The target is an HTH-domain transcriptional regulator from Halapricum desulfuricans.

Target sequence: MPQSFQEVAAAEPDPDQALAIVFGLNGSERTAYAALCESDEPMSVQELADELDCALTTAYRIVDTLEAHRLVESKIIRDSTCQRSVYEAADPAVVAERMEAQVDQAYTDCRNAVETFATDPVADCGLFESGDRK

Starting minibinder: SRRRRRYEEQVNLNALRVVAAPTVEEIYGQIRAEVRSPEDGRELRRIHRKYVERMSRAKNAEELMRLFKEYLRAMKRFLRRIRRKQQ

This is the structural model for those sequences.
């Protein structure tokens, strides 16, 4: 569910929370992402389900969403004759670069809109007083 | 790829929200500081809330940017009117 405009404006997010907001993660997805970021070891879906106190099917859906956003990566762990999938948070430097690129584009678009309107709407800008009269 | 494109479109919208929302609130605050009468303050708040609600409901980045530009124009008109009235 997308964050409302008022909620985004009022938030004082840490870097992880700001990232989750940009990717539009719901509360369960943000909690899962945080757990994977805090973990010293990659986690299986069962381990994540236990950490989140949720159904295994719910945990699978969550990691699928996080993986689609490339916020987590899967690995295959092979123990003798068995193999299993585990998940870990993607490289934070790579994720930060992706987020910065998206935000930089949005900043450019907003800045261009403001500049065609005024350089600073609350500074003593003649555009507000002179442009509208002519 | 359809699922991934949908996620990418949502990310674009969210990134724009992250940038535009603080900008909108900063503009509102700066204009509010120039308003002297309670009647004009109520009108400014009404205009601001209307556009914030509309922008919150935007379904894509193109719609949000359009509404952001409309907000800028509405605020410019309001500020011009207030400055003339209060001279």
């Amino acid at each position: 569910m997308p964050q409302s405009f008022q909620e985004v404006a009022a938030a004082e997010p840490d870097p992880d929370q700001a990232l989750a907001i940009v990717f539009g993660l719901n509360g369960s997805e943000r909690t899962a992402y945080a757990a994977l970021c805090e973990s010293d070891e990659p986690m299986s879906v069962q381990e994540l389900a236990d950490e989140l106190d949720c159904a295994l099917t719910t945990a699978y859906r969550i990691v699928d969403t996080l993986e689609a956003h490339r916020l987590v990566e899967s690995k295959i762990i092979r123990d003798s004759t068995c193999q299993r999938s585990v998940y870990e948070a993607a490289d934070p430097a790579v994720v930060a670069e992706r987020m910065e690129a998206q935000v930089d584009q949005a900043y450019t678009d907003c800045r261009n809109a403001v500049e065609t309107f005024a350089t600073d709407p609350v500074a003593d800008c003649g555009l507000f007083e002179s442009g509208d009269r002519k | 790829s359809r699922r991934r494109r949908r996620y990418e479109e949502q990310v674009n919208l969210n990134a724009l929200r992250v940038v535009a929302a603080p900008t909108v609130e900063e503009i509102y605050g700066q204009i509010r500081a120039e308003v002297r009468s309670p009647e004009d303050g109520r009108e400014l708040r009404r205009i601001h809330r209307k556009y914030v609600e509309r922008m919150s409901r935007a379904k894509n980045a193109e719609e949000l940017m359009r509404l952001f530009k409309e907000y800028l124009r509405a605020m410019k008109r309001f500020l011009r009117r207030i400055r003339r009235k209060q001279q």

All structures here are computed, and every effect on binding comes from calculation rather than experiment.

## Trial 1: Position 14

In the binder's first helix, N14 lies against target V22 and hydrogen-bonds to its backbone. What happens with N to W at position 14?

Result: The substitution is predicted to weaken binding greatly, and no reliable bound structure emerges. Tryptophan probably cannot fit the space or reproduce the amide's hydrogen bond.

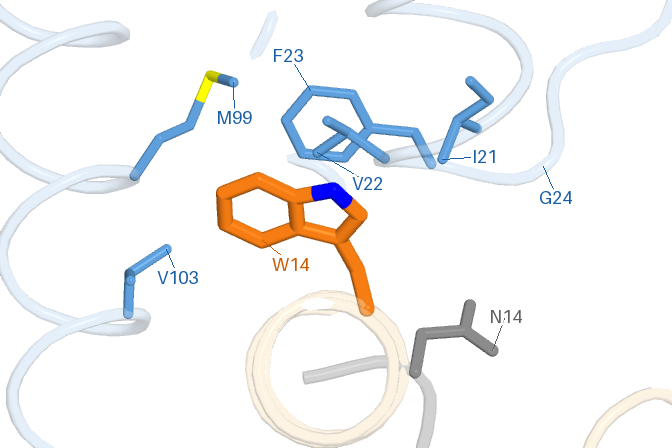
N to W at position 14 near target I21, V22 and F23, with the old side chain gray, the new one orange and target residues blue. Here and below, any dashes link polar atoms that lie close in one sampled model; the discussion ignores those that don't recur across predictions.

## Trial 2: Position 14 again

Does N to D at position 14, which keeps the size of the side chain beside target V22, fare differently?

Result: It too is predicted to weaken binding sharply, leaving the placement uncertain. Aspartate cannot donate a side-chain hydrogen bond, so both trials suggest that this spot needs a compact, neutral donor.

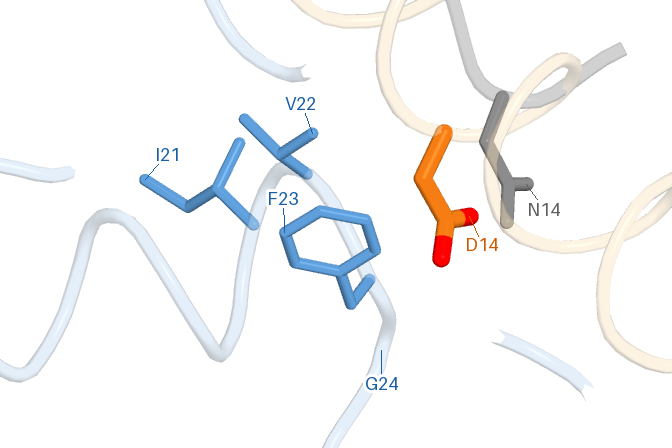
N to D at position 14, with target I21, V22, F23 and G24.

## Trial 3: Position 7

Binder Y7, in the first helix, rests against target A68 and H69. What does Y to Q at position 7 do?

Result: Glutamine is predicted to weaken binding. It keeps these contacts and adds a hydrogen bond to target H69, which may not repay the cost of drawing a polar amide out of water.

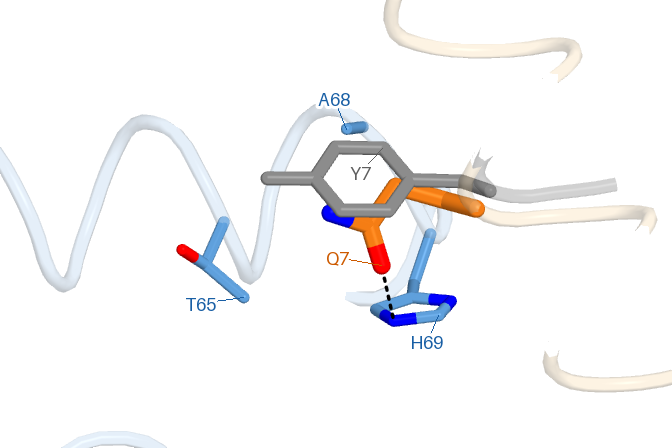
Y to Q at position 7, with target T65, A68 and H69.

## Trial 4: Position 69

In the third helix, binder K69 leans on target A113. Does K to R at position 69 matter?

Result: Predicted binding stays about the same. Arginine only grazes target A113, suggesting that close contact here contributes little.

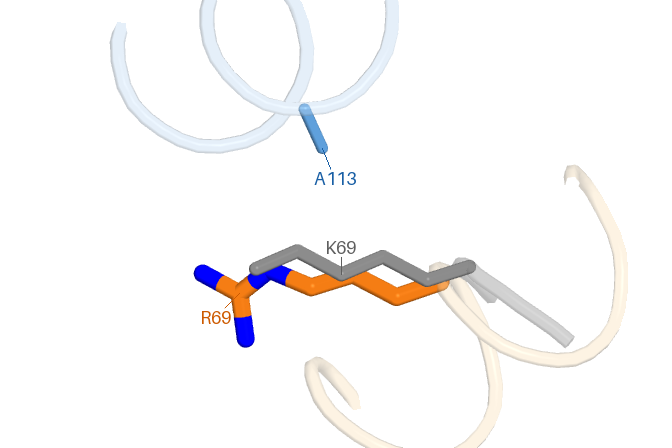
K to R at position 69, beside target A113.

## Trial 5: Positions 20, 25 and 79

Binder A20 brushes target C110, binder E25 has no lasting partner, and binder L79 brushes target P121. What follows from combining A to S at position 20, E to M at position 25 and L to D at position 79?

Result: The set is predicted to weaken binding. The new residues make only faint contacts with the target: serine with F5 and C110, methionine with F5, Q6 and A9, and aspartate with C125. Binder V18 gains target V8, while binder K76 reaches target C125 and hydrogen-bonds to the F117 backbone. These gains do not explain the decline, and no single substitution can be blamed.

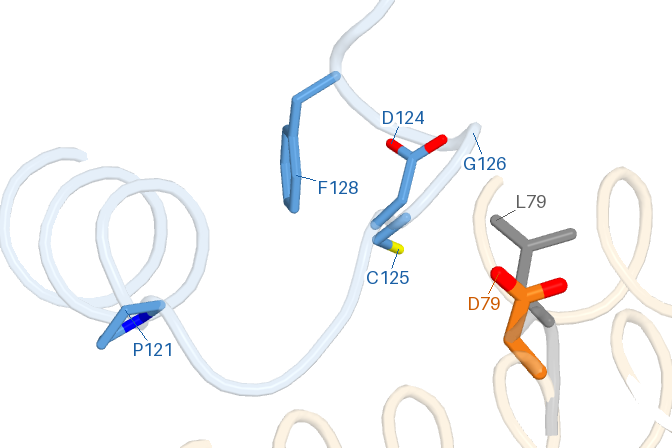
L to D at position 79, with target P121, D124 and C125.

## Trial 6: Position 11

Binder V11 sits against target F23 and Q102. How does the polar swap V to N at position 11 fare?

Result: No appreciable change in binding is predicted. Asparagine keeps target F23, loses Q102 and hydrogen-bonds to H69, so the gain and loss may cancel.

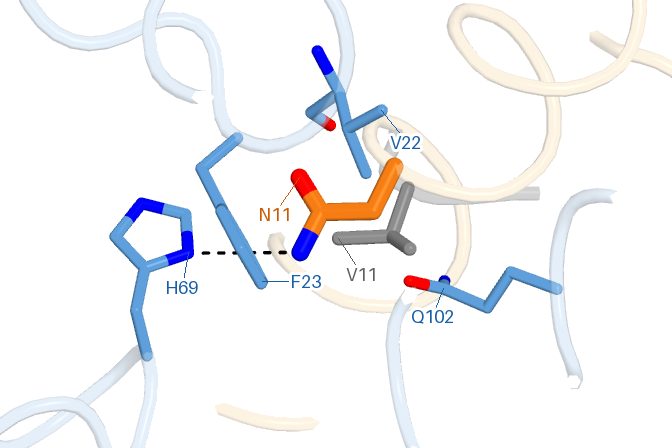
V to N at position 11, with target F23, H69 and Q102.

## Trial 7: Position 30

Binder Q30 makes no consistent contact with the target. What does the charge from Q to E at position 30 bring?

Result: Binding is predicted to hold level. Glutamate finds no partner either, which likely explains the tolerance, although binder K76 gains a hydrogen bond to the backbone of target F117.

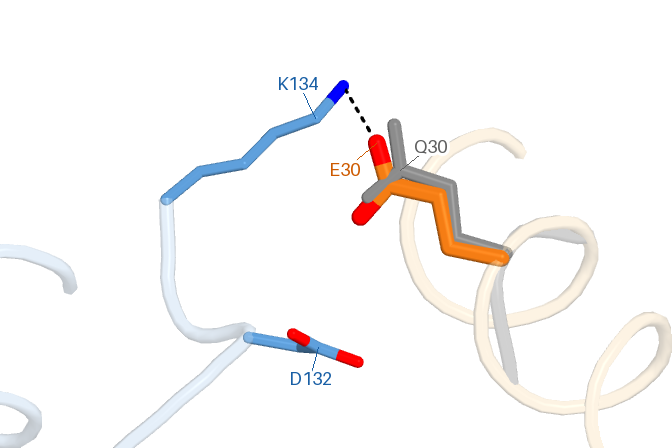
Q to E at position 30 near target D132 and K134, with the old binder superimposed on the new pose.

## Trial 8: Positions 7, 72 and 80

Binder Y7 meets target A68 and H69, binder L72 covers target A113, V114 and F117, and binder R80 has no regular partner. What about Y to T at position 7, L to M at position 72 and R to Q at position 80 together?

Result: This combination is predicted to weaken binding. Threonine loses target A68, methionine loses target A113, and glutamine skims target V122. Elsewhere, binder N14 and I27 gain target I21 and L127 respectively, and binder R4 leaves target R70. Thinner packing at positions 7 and 72 could be responsible, but their effects cannot be separated.

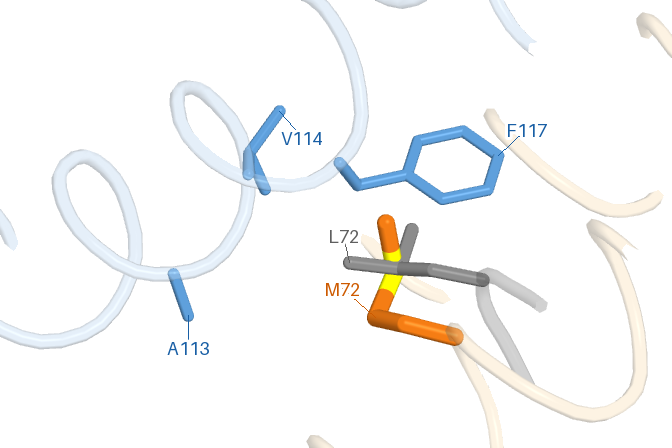
L to M at position 72, with target A113, V114 and F117.

## Trial 9: Position 65

Binder M65, in the third helix, lies across target D109 and C110. What is the effect of M to Q at position 65?

Result: Glutamine is predicted to weaken binding severely, and the model finds no dependable pose. The side chains are similar in length, so methionine's nonpolar character is probably what counts.

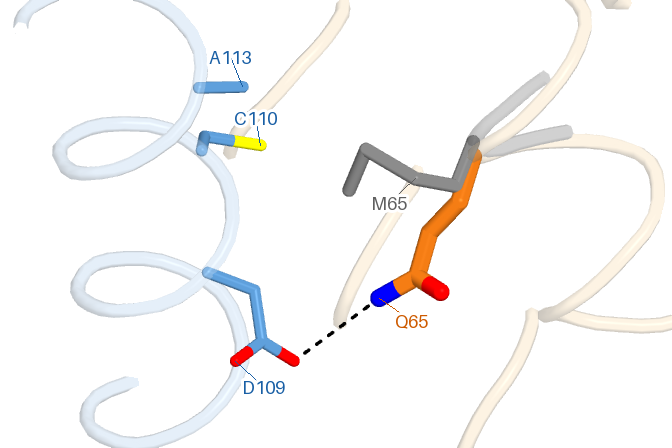
M to Q at position 65, with target D109, C110 and A113.

## Trial 10: Position 79

Binder L79, late in the third helix, makes only glancing contact with target P121. What comes of L to P at position 79?

Result: Predicted binding hardly moves, though the pose shifts. Proline has no lasting target contact, while binder K69 reaches target F117 and binder K76 hydrogen-bonds to its backbone. Proline disrupts helices, but this position may be peripheral enough to absorb it.

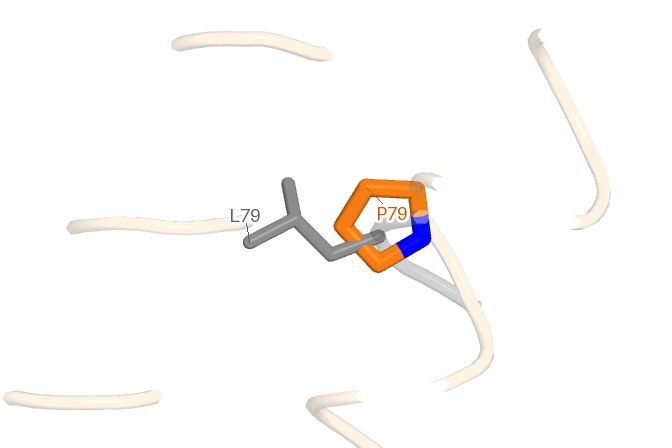
L to P at position 79, with the old binder superimposed on the new pose and no target residue near enough to draw.

## Trial 11: Position 20

Binder A20 only just reaches target C110. What happens with A to K at position 20?

Result: Lysine is predicted to weaken binding drastically, with no trustworthy complex. A long, charged side chain probably fits poorly beside this largely nonpolar surface, so even a light contact may mark a restrictive site.

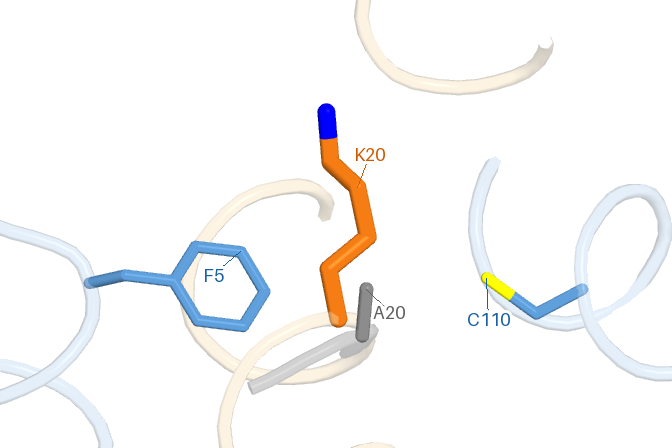
A to K at position 20 near target F5 and C110, with the variant superimposed on the parent's pose.

## Trial 12: Positions 34, 76 and 84

Binder K76 lies against target F117, while binder E34 and R84 have no stable partners. How do E to F at position 34, K to I at position 76 and R to T at position 84 act together?

Result: They are predicted to weaken binding greatly, and the binder cannot be placed with confidence. Losing lysine's reach is one possible cause, but removing these charged residues could also disturb the binder's own fold.

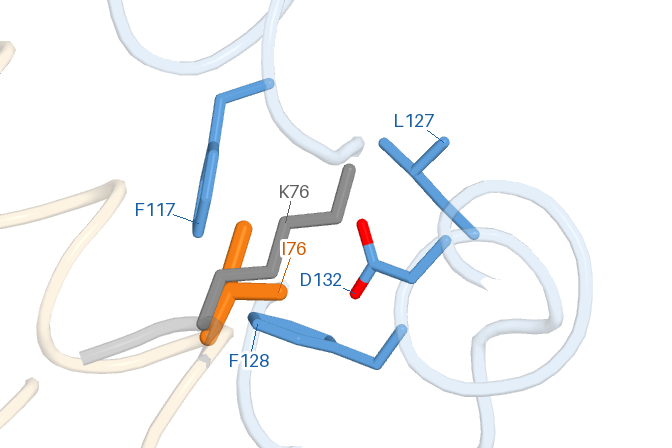
K to I at position 76 near target F117, L127 and F128, with the variant superimposed on the parent's pose.

## Trial 13: Position 18

Binder V18, in the first helix, contacts target I21. What does the extra carbon from V to L at position 18 do?

Result: Leucine is predicted to strengthen binding and enters the parent sequence. It still meets target I21, while binder K76 hydrogen-bonds to the target F117 backbone and binder R4 leaves target R70. That hydrogen bond also appears in trials with no gain, so fuller nonpolar packing or leucine's greater helix preference is a likelier reason.

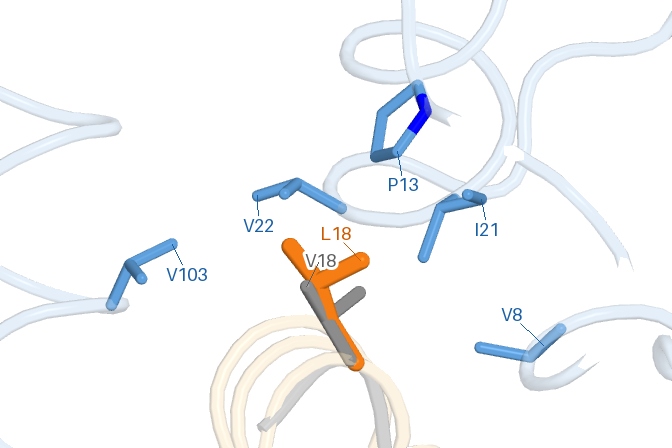
V to L at position 18, with target V8, I21, V22 and V103.

## Trial 14: Position 7 again

The parent sequence, now with L18, still sets Y7 against target A68 and H69. What about Y to A at position 7?

Result: Alanine is predicted to strengthen binding and is carried forward. It keeps both contacts, and binder R4 returns to target R70. The ring is evidently dispensable. A small, helix-favoring methyl group may fit closely without the cost of burying glutamine's polar end.

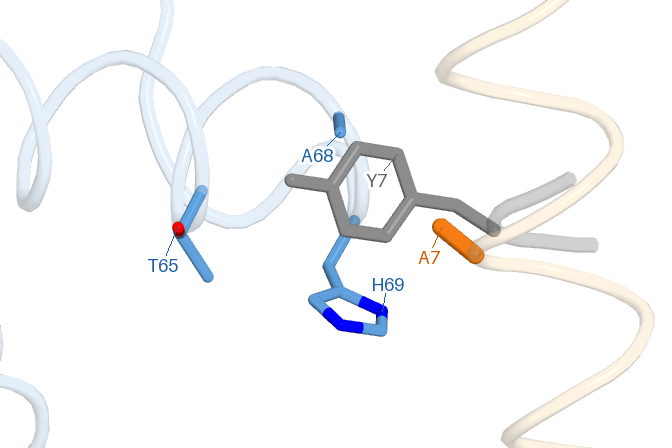
Y to A at position 7, with target T65, A68 and H69.

## Trial 15: Position 68

Binder F68, in the third helix, rests on target C110, A113 and V114. How does F to A at position 68 compare?

Result: Here alanine is predicted to weaken binding markedly. It makes no sustained target contact, probably leaving a gap over the nonpolar surface that the ring covered.

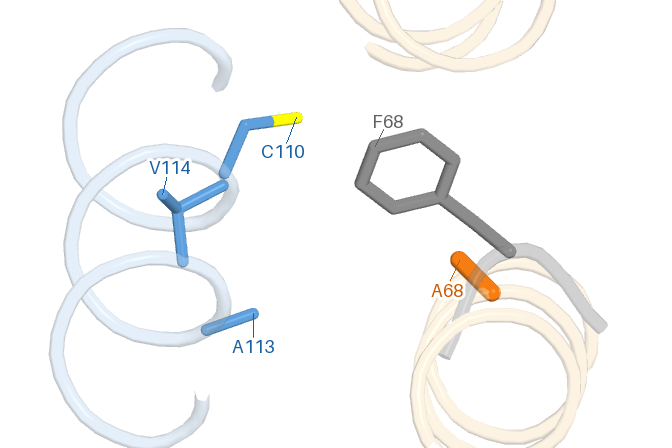
F to A at position 68, with target C110, A113 and V114.

## Trial 16: Positions 2, 12 and 23

Binder R2 and T23 have no persistent partners, and binder N12 grazes target Q102. What follows from R to I at position 2, N to R at position 12 and T to F at position 23?

Result: Together they are predicted to strengthen binding, and all join the parent sequence. Isoleucine stays clear of the target and arginine still only grazes Q102, but phenylalanine settles against target Y107, C110, R111 and V114. This added packing is a plausible source of the gain, though it is not tested alone.

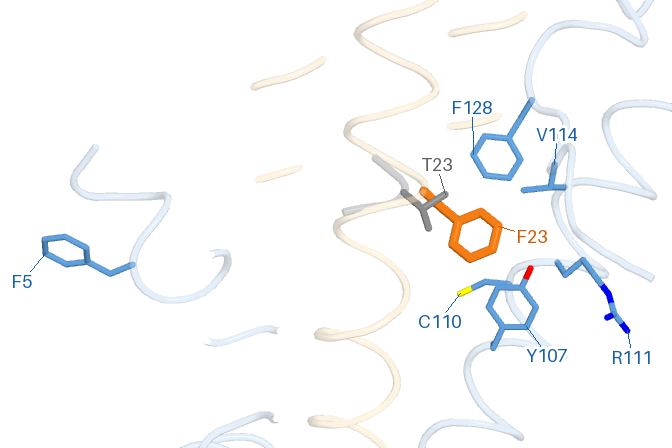
T to F at position 23, with target Y107, C110, R111 and V114.

## Trial 17: Position 27

In the current parent sequence, I27 touches target F128. Does I to V at position 27 make a difference?

Result: Binding is predicted to remain much the same, so isoleucine stays. The shorter valine loses the contact, suggesting that this target loop adds little here.

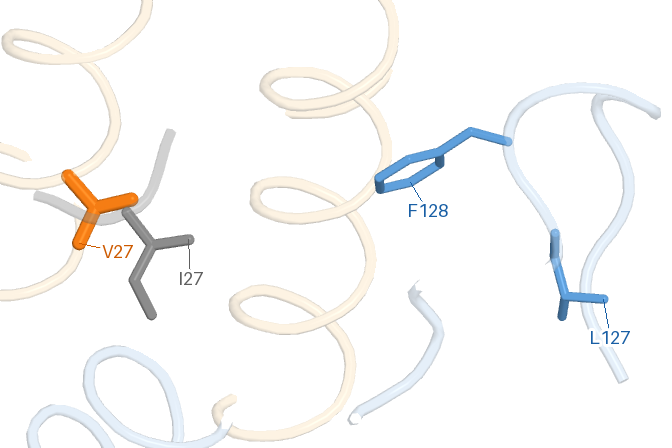
I to V at position 27, with target L127 and F128.

## Trial 18: Position 30 again

Binder Q30 now lies against target L127. What does Q to P at position 30 do?

Result: The prediction is essentially unchanged, and glutamine is retained. Proline only brushes target L127, while binder K76 gains target C125. This edge of the interface seems adaptable.

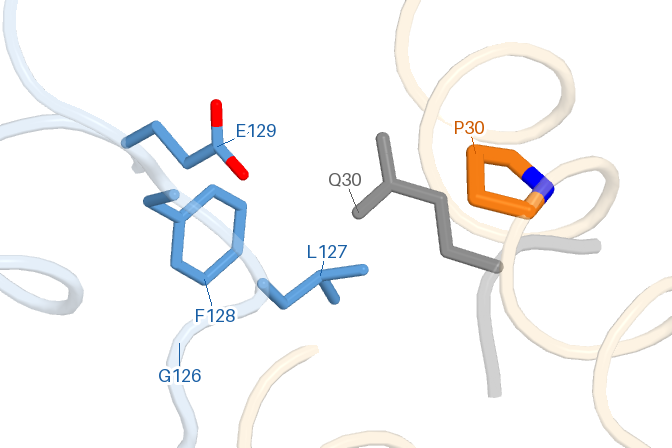
Q to P at position 30, with target G126, L127 and F128.

## Trial 19: Position 23

Binder F23 nestles against target Y107, C110, R111 and V114. How does F to M at position 23 fare?

Result: Methionine leaves predicted binding about level, and phenylalanine stays. The new side chain keeps only target Y107 and C110, so a sizeable nonpolar group may suffice without a ring.

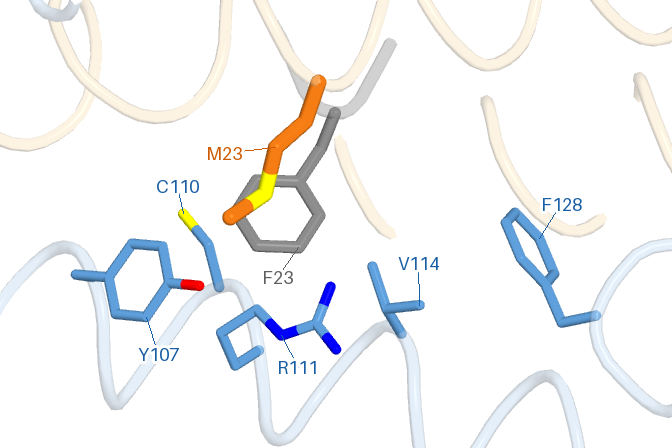
F to M at position 23, with target Y107, C110, R111 and V114.

## What the target wants

The best design is the parent sequence from trial 16, carrying I2, A7, R12, L18 and F23. It is predicted to bind far more strongly than the starting design, with a confidently modelled interface.

Final sequence: SIRRRRAEEQVRLNALRLVAAPFVEEIYGQIRAEVRSPEDGRELRRIHRKYVERMSRAKNAEELMRLFKEYLRAMKRFLRRIRRKQQ

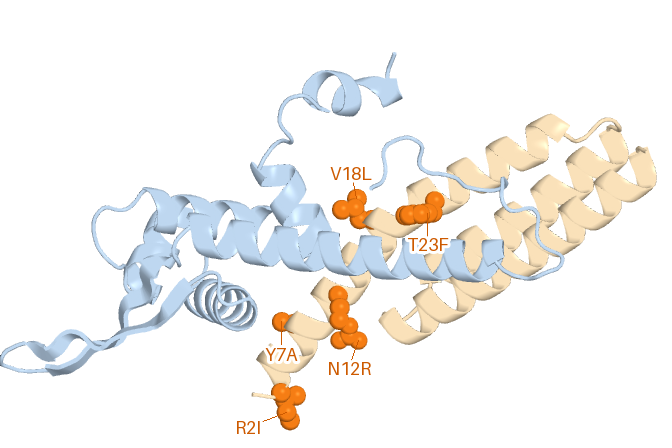
The final complex, with the target pale blue, the binder pale orange and side chains that differ from the start as orange spheres.

The predictions favor nonpolar coverage of the target helix running from Q102 to F117. Binder M65 and F68 appear essential there, and a large nonpolar residue at binder position 23 probably helps. Binder L16, V19 and L72 also cover this helix, though none is tested alone.

Along the binder's first helix, the predictions favor asparagine at position 14 to hydrogen-bond to the target V22 backbone, leucine at 18 against target I21, and alanine at 7 against target A68 and H69. The final model also has salt bridges from binder R3, E8 and K76 to target D64, R70 and D120 respectively, whose individual worth is unknown. Binder positions 11, 27, 30, 69 and 79 tolerate the single substitutions tried.

The predictions argue against bulk or negative charge at binder position 14, a long charged side chain at 20, a polar amide at 7 or 65, and a small residue at 68.